# Fitting an antibody to a response regulator's helices and loops

The site poses a problem of mixed chemistry: greasy leucines and prolines lie among charged side chains, amides and exposed backbone. A binder must cover the nonpolar parts without leaving buried polar groups unpaired. The target is a response regulator transcription factor from a Chthoniobacterales bacterium, and the binder is an antibody Fv. Every complex here is a model, and every binding outcome is a prediction drawn from it.

Target sequence: MRVLIADDERAFATTFADLLRSCGHEVVDVVFSGLDAIRSYHRHRPDVVLMDFNMARLNGLTACRNILSSDPAGRIIFLTGVSNAADLDPLLSGAIASLRKPIKVQELEDVLRNLQGGPAAPAQADGK

Starting binder: VH: QVQLKESGPGLVAPSQSLSITCTVSGFSLTSFNINWVRQPPEKGLEWLGMITNLGDTLYNSALKSRLSITKDNSKSQVFLKMNSLQTDDTARYYCAMNYGNPGLYYWGQGTLVTVSA VL: NIMMTQSPSSLAVSAGEKVTMSCKSSQSLSWEGGTINSLAWYQQKPGQSPKLLIYWASTRASGVPDRFTGSGSGTDFTLTINSVQTEDLAVYYCHQAYSGITFGGGTKLEIK

Here is the predicted structure of the unmutated complex.
Amino acid sequence: MRVLIADDERAFATTFADLLRSCGHEVVDVVFSGLDAIRSYHRHRPDVVLMDFNMARLNGLTACRNILSSDPAGRIIFLTGVSNAADLDPLLSGAIASLRKPIKVQELEDVLRNLQGGPAAPAQADGK
Amino acid sequence: QVQLKESGPGLVAPSQSLSITCTVSGFSLTSFNINWVRQPPEKGLEWLGMITNLGDTLYNSALKSRLSITKDNSKSQVFLKMNSLQTDDTARYYCAMNYGNPGLYYWGQGTLVTVSA
Amino acid sequence: NIMMTQSPSSLAVSAGEKVTMSCKSSQSLSWEGGTINSLAWYQQKPGQSPKLLIYWASTRASGVPDRFTGSGSGTDFTLTINSVQTEDLAVYYCHQAYSGITFGGGTKLEIK
Repeated sequence: MRVLIADDERAFATTFADLLRSCGHEVVDVVFSGLDAIRSYHRHRPDVVLMDFNMARLNGLTACRNILSSDPAGRIIFLTGVSNAADLDPLLSGAIASLRKPIKVQELEDVLRNLQGGPAAPAQADGK
Repeated sequence: QVQLKESGPGLVAPSQSLSITCTVSGFSLTSFNINWVRQPPEKGLEWLGMITNLGDTLYNSALKSRLSITKDNSKSQVFLKMNSLQTDDTARYYCAMNYGNPGLYYWGQGTLVTVSA
Repeated sequence: NIMMTQSPSSLAVSAGEKVTMSCKSSQSLSWEGGTINSLAWYQQKPGQSPKLLIYWASTRASGVPDRFTGSGSGTDFTLTINSVQTEDLAVYYCHQAYSGITFGGGTKLEIK
């Protein structure tokens, strides 16, 4: 899996990148601002972006919305250290999930597996 | 299979509190968010609020002072509490969820709550 | 607060006809970058729960027939049913999710 990490906690971001690599994932870039996340997304076209919500200069929600405006198929997972994550809900942000730091690589893999293998359209749409 | 089912009191007197339970199956409340929406008879939909997988809440600002959303992850239950009921709180109350999508894909059947003296 | 206005409040058409209905917001729902609008359409048949039809103004939800088409941007949005079927009898709601969540008042579609 090709992963972009956008998180201004540099020690966490670089340590988590190393953990992801040891689990067989490719970390295409590690960036420390929302603006750099947008630029790196366009350059690398990752399979998933791990986005910290509270970044200086450009927050994660704004960066998420900018990426999705250029690539609606983009897959963004928020990593958050804040207590109120409701504004990151897919209805508002378009991100596919939010996870609270600290996280384990297994948690991330479980979320991606569940969403990749998740249920089809609502049963009403299939004429049940 | 994802399912949501609301259960509530049916009839409640004015000035009392409403408690409704949304029981979910087919997914974990530790992974997905739950929304509450109500619909008065012959009227439109009104969003009430949500609780996230992490336990954070967001409420409709017009109703925030009267609302509380909580959950029990181990029982797969989400609870809506509304205080100080009036007759115009008579509505069908739904729980709904997006399953990672930018729209509410899965809805319960809703439960009718009538507020009457 | 973003207000959502739907029109008409009701309409009646014959099966096979094309239907359009309007949803307008009090402020732009367009994300910076301009291609995504935080608008969704729902169908509610009599006695049923709402069903998601369209999200991000123009993307059909999985399993929704292609006769349902969403269009528009900014503050003006349209749901089109290209050839109405008898099972399309319903009230149709839009909602915004740009800032908070607000539903429109609905458009009731009847089949003559």

Numbering runs sequentially along each chain rather than following an antibody scheme. Binder residues carry VH or VL, and the rest belong to the target. Each step is compared with the baseline, the best design so far.

## CDR-H2 and the light-chain contacts

In the presence of VH L54→Y, predicted binding appears enhanced. The leucine rests against target R100. Tyrosine keeps that contact, reaches L99 and hydrogen-bonds to the R100 backbone, so a larger ring with a polar tip seems to suit this strand. Although VH D56 and VH Y106 each give up a backbone hydrogen bond, this becomes the baseline.

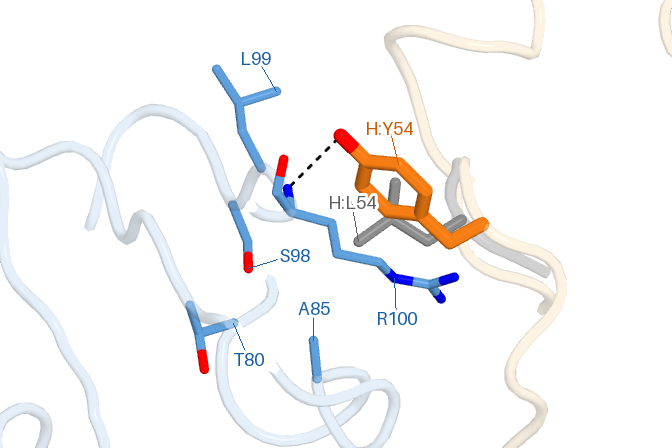
VH L54→Y beside target L99 and R100, with the old side chain gray, the new one orange and target residues blue. Only one of the repeated predictions is pictured each time, with dashes for its possible hydrogen bonds; the discussion ignores those that don't recur across predictions.

As a result of VH N33→K/VH Y54→Q/VL Y98→D, much predicted affinity is lost. The variant has no reliable placement on the target. In the baseline, VH N33 hydrogen-bonds to D89, VH Y54 covers L99 and R100, and the VL Y98 backbone bonds to R65. Lysine might seem a natural partner for D89, but its own effect cannot be separated here.

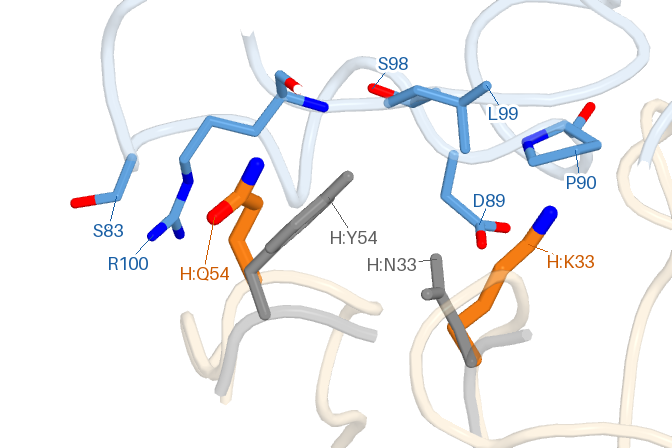
VH Y54→Q and VH N33→K near target D89, L99 and R100, with the variant laid onto the earlier pose.

VL W31→E, compared with the baseline, produces far looser predicted binding. Tryptophan lies across R65, L68 and S93, whereas the glutamate variant docks uncertainly. A possible salt bridge to R65 is apparently no substitute for a broad ring.

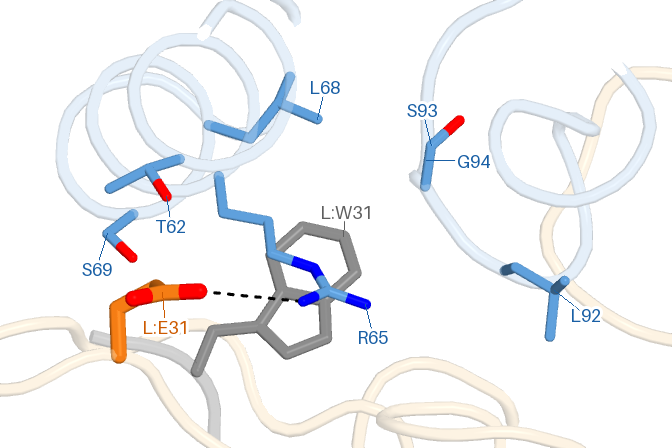
VL W31→E beside target R65, L68 and S93.

Once VH T52→L/VH T57→S/VH Y105→E/VL A97→L is introduced, the binder is predicted to be much weaker. Its placement is again unresolved. Beforehand, VH T52 meets A86, VH Y105 meets P119 and A121, VL A97 meets L91, and VH T57 has no lasting contact. The leucines may crowd close-fitting sites, though no single mutation can be blamed.

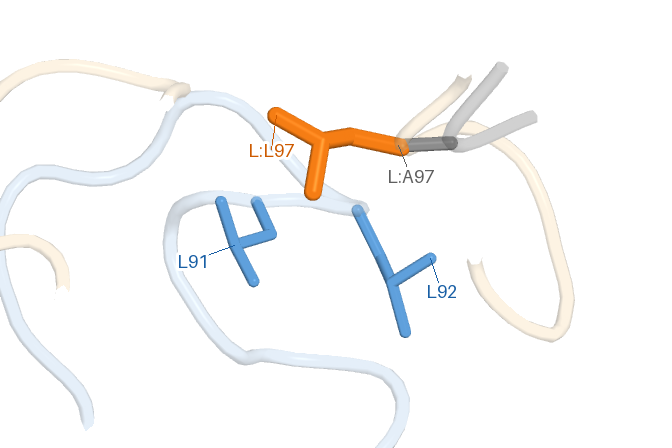
VL A97→L near target L91 and L92, with the variant laid onto the earlier pose.

## The C-terminal helix and the D89–L91 stretch

In the presence of VH S31→W/VH N98→P/VH Y99→F/VH L104→F, modelled binding appears greatly enhanced. Where serine only grazes V111, VH W31 spreads over E107, D110, V111 and N114 and hydrogen-bonds to E107. VH P98 gives up asparagine's bond to D89 but stays against P90 and L91. VH F99 loses a bond to the N114 backbone while extending to L115 and G118, and VH F104 keeps the L91 contact.

The binder also shifts, letting the VH G26 backbone bond to N114. Wider coverage of the helix plausibly helps, but the credit belongs to the group, and all four mutations are carried forward.

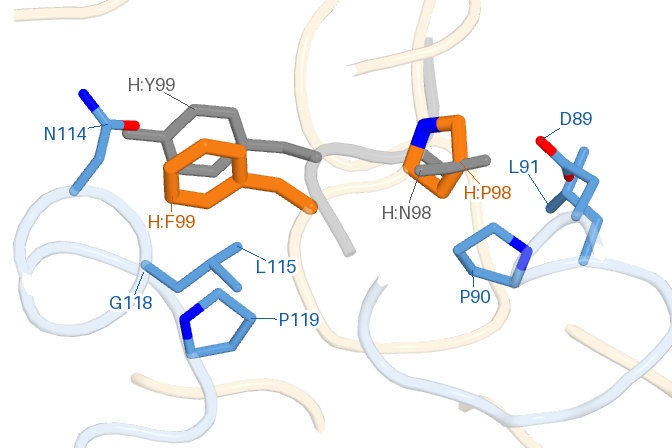
VH Y99→F and VH N98→P among target D89, P90, L91, N114 and L115.

As a result of VH W31→S/VH Y54→L/VH F99→Y/VH Y105→W, predicted affinity falls sharply. Serine surrenders nearly all of tryptophan's hold on the helix, and VH W105 leaves P119. VH L54 still meets R100, and VH Y99 still meets N114 and L115. The binder moves and the VH G26 bond disappears. Uncovering the helix is a likely contributor.

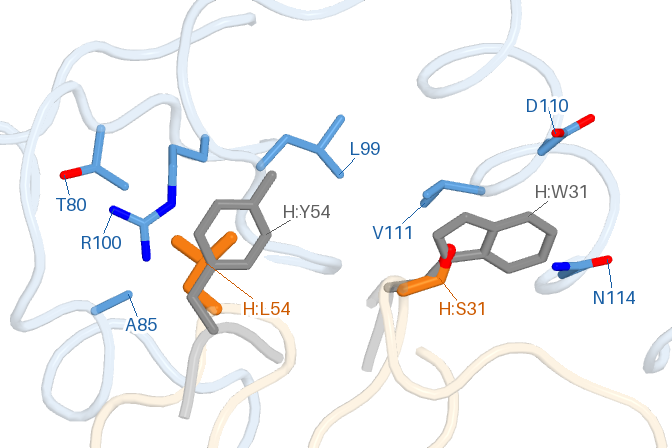
VH Y54→L and VH W31→S with target L99, R100, D110, V111 and N114.

VH M50→T, set against the baseline, produces looser predicted binding. Methionine lies along D89, which the shorter threonine scarcely reaches, and VH T52 loses A86 too. Even beside a charged residue, nonpolar reach seems useful.

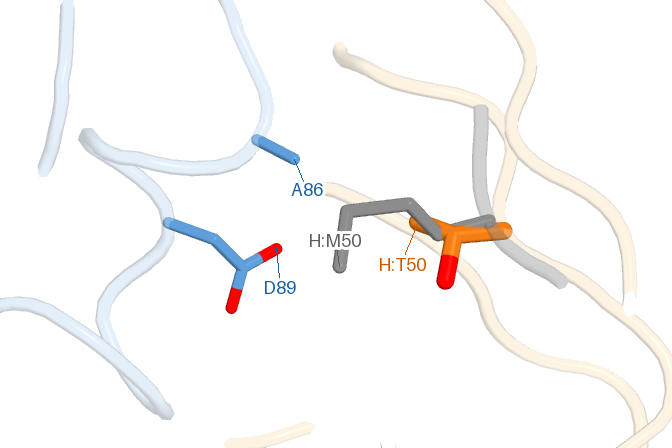
VH M50→T beside target A86 and D89.

Once VH F104→Y/VH Y105→L/VL T35→V is introduced, the modelled binder becomes much weaker. VH Y104 all but leaves L91, and VH L105 meets L91 instead of P119 as the binder shifts. Valine lacks the hydroxyl that VL T35 offers the S69 backbone, and that bond goes. Either the added or the removed hydroxyl could be costly.

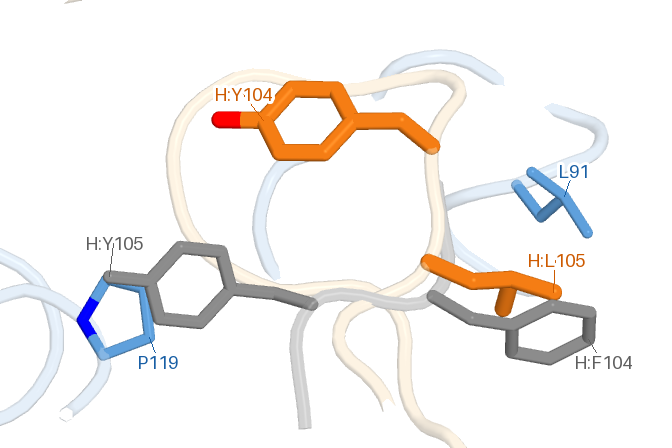
VH Y105→L and VH F104→Y near target L91 and P119.

## Around target N114

In the presence of VH F32→Y/VH F99→Y/VH Y106→R, computed binding appears enhanced. VH Y32 trades V111 for a hydrogen bond to N114 while keeping L115. VH Y99 retains phenylalanine's contacts, adds P119, and bonds to both the side chain and backbone of N114. Neither residue at VH 106 holds a lasting contact. The amide of N114 can donate and accept hydrogen bonds, which probably suits the tyrosines, although neither is tested alone. All three mutations enter the baseline.

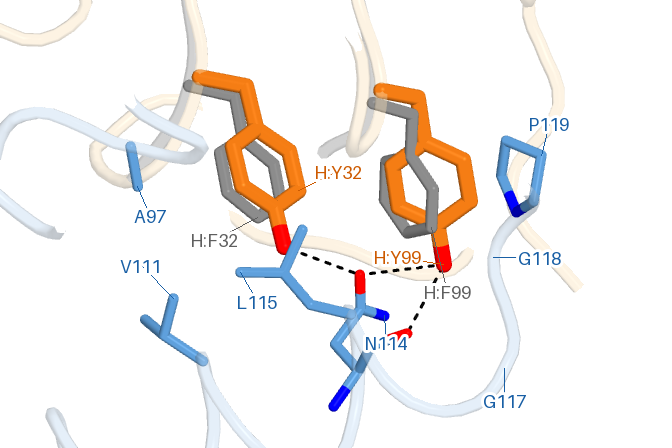
VH F99→Y and VH F32→Y around target N114, L115 and P119.

As a result of VH Y32→I/VH G103→A/VL I36→V, a large share of predicted affinity is lost. Isoleucine holds neither N114 nor L115, and the hydrogen bonds from VH G26 to N114, VH W31 to E107 and VH Y54 to the T80 backbone vanish. The other mutations change little visibly: VH A103 still skims L91, and VL V36 still meets S69.

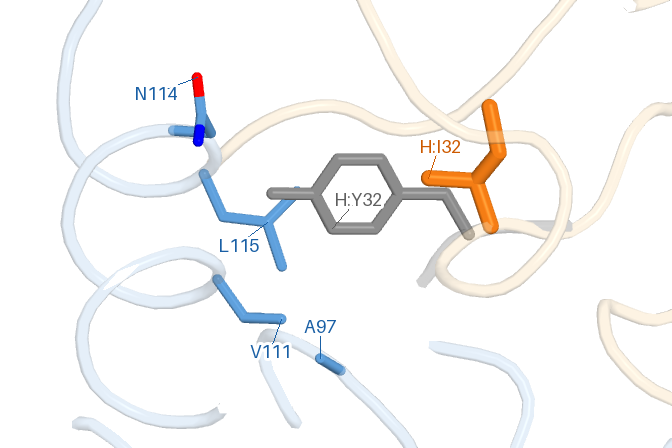
VH Y32→I near target V111, N114 and L115.

VH Y32→S alone produces far looser predicted binding than the baseline. Serine keeps a hydroxyl but loses both N114 and L115. Since phenylalanine reaches L115 and isoleucine does not, this position seems to need an aromatic ring's reach before a hydroxyl can help.

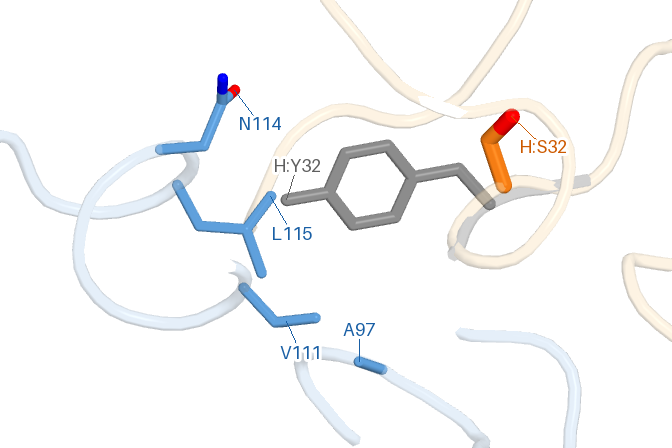
VH Y32→S near target V111, N114 and L115.

Once VH T52→I/VH Y99→T/VL E32→Q is introduced, the binder is expected to be much weaker. No dependable complex emerges. In the baseline, VH T52 sits against A85 and A86, while VL E32 has no persistent partner. Threonine at VH 99 is probably too short to span N114 through P119 as tyrosine does, though the other mutations may contribute.

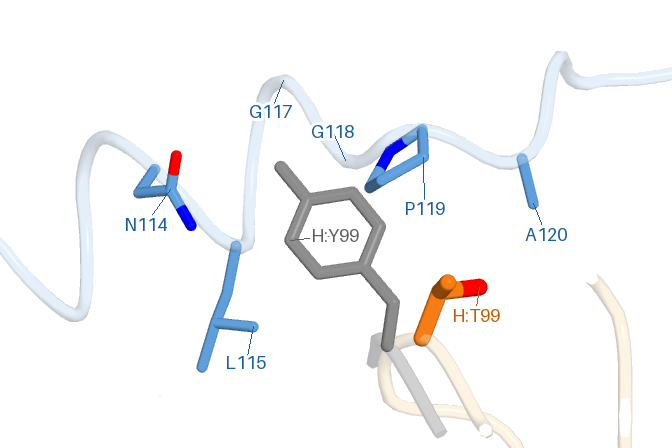
VH Y99→T beside target N114, L115, G118 and P119.

## CDR-H3 and its CDR-H1 neighbours

In the presence of VH F104→Y, predicted binding appears greatly diminished. Phenylalanine rests on L91, but one added hydroxyl leaves the binder without a settled position. Leucine also makes this contact, suggesting a nonpolar site with no room or partner for a hydroxyl. This mutation could account for the earlier loss in which it took part.

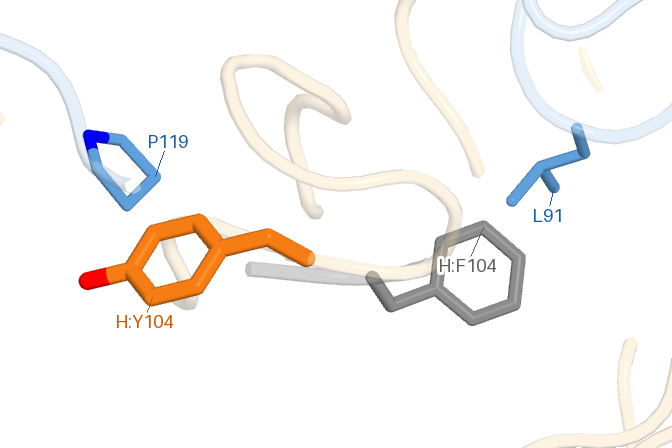
VH F104→Y near target L91 and P119, with the variant laid onto the earlier pose.

As a result of VH N33→D/VH G100→A/VH Y105→F/VL E32→P, predicted affinity drops steeply. The docking is too uncertain to show new contacts. Aspartate replaces the hydrogen-bond partner of D89 with a like charge, so repulsion is a reasonable suspect. The changes at VH G100, which skims I96, L115 and P119, at VH Y105 on P119, and at the unengaged VL E32 may also matter.

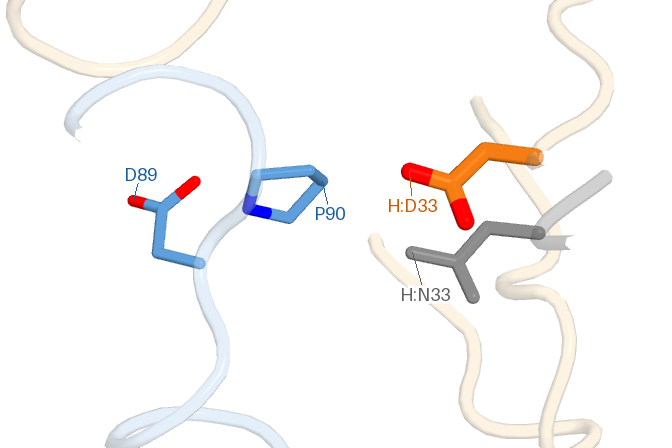
VH N33→D beside target D89 and P90.

VH Y32→F/VH P98→F/VH Y99→W/VH Y105→F, relative to the baseline, produces far looser predicted binding. VH F32 keeps only L115, VH F98 keeps only L91, and VH W99 lies against P90, I96 and P119. Both tyrosines' bonds to N114 are gone, and VH F105 moves from P119 to L91. The shifted binder gains bonds to G94 and R65 but loses those from VH G26, VH W31 and VH Y54. Extra aromatic bulk apparently cannot replace that polar network.

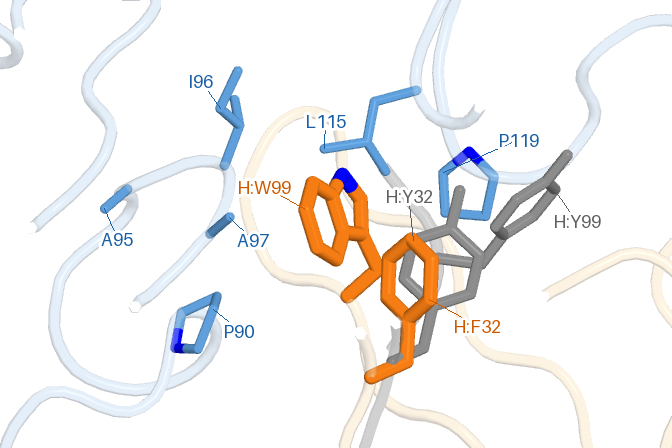
VH Y99→W and VH Y32→F near target P90, I96, L115 and P119, with the old binder laid onto the new pose.

## What the target wants

The best design carries VH S31→W/VH F32→Y/VH L54→Y/VH N98→P/VH L104→F/VH Y106→R, with VH 99 back at its original tyrosine. It is predicted to bind far better than the start, with a confidently modelled interface.

Final binder: VH: QVQLKESGPGLVAPSQSLSITCTVSGFSLTWYNINWVRQPPEKGLEWLGMITNYGDTLYNSALKSRLSITKDNSKSQVFLKMNSLQTDDTARYYCAMPYGNPGFYRWGQGTLVTVSA VL: NIMMTQSPSSLAVSAGEKVTMSCKSSQSLSWEGGTINSLAWYQQKPGQSPKLLIYWASTRASGVPDRFTGSGSGTDFTLTINSVQTEDLAVYYCHQAYSGITFGGGTKLEIK

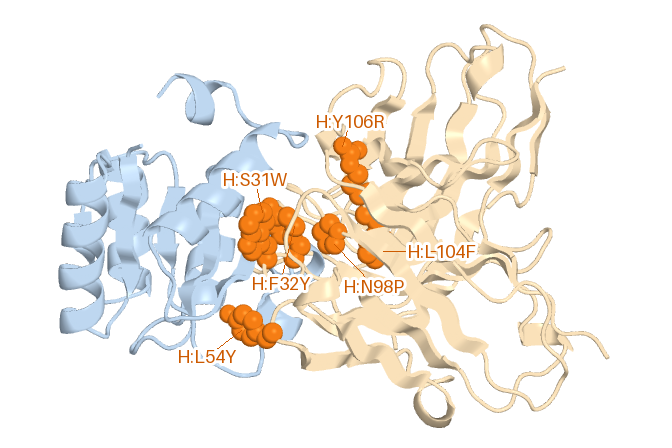
The final complex, with the target pale blue, the binder pale orange and side chains that differ from the start as orange spheres.

The predictions favor aromatic side chains that both cover the surface and hydrogen-bond to it: VH W31 on the helix at E107, VH Y32 and VH Y99 around N114 and L115, and VH Y54 along the backbone of T80, L99 and R100. Target L91 suits a nonpolar surround of VH P98, VH F104, VL A97 and VL I101. Target D89 is served by the neutral donor VH N33 and the long VH M50, while R65 and L68 favor the broad ring of VL W31.

The single mutations argue against a hydroxyl on the ring at VH 104, small residues at VH 32 or VH 50, and glutamate at VL 31. The grouped mutations suggest, less firmly, avoiding an acid opposite D89, shrinking VH 31 or VH 99, and enlarging VH 52.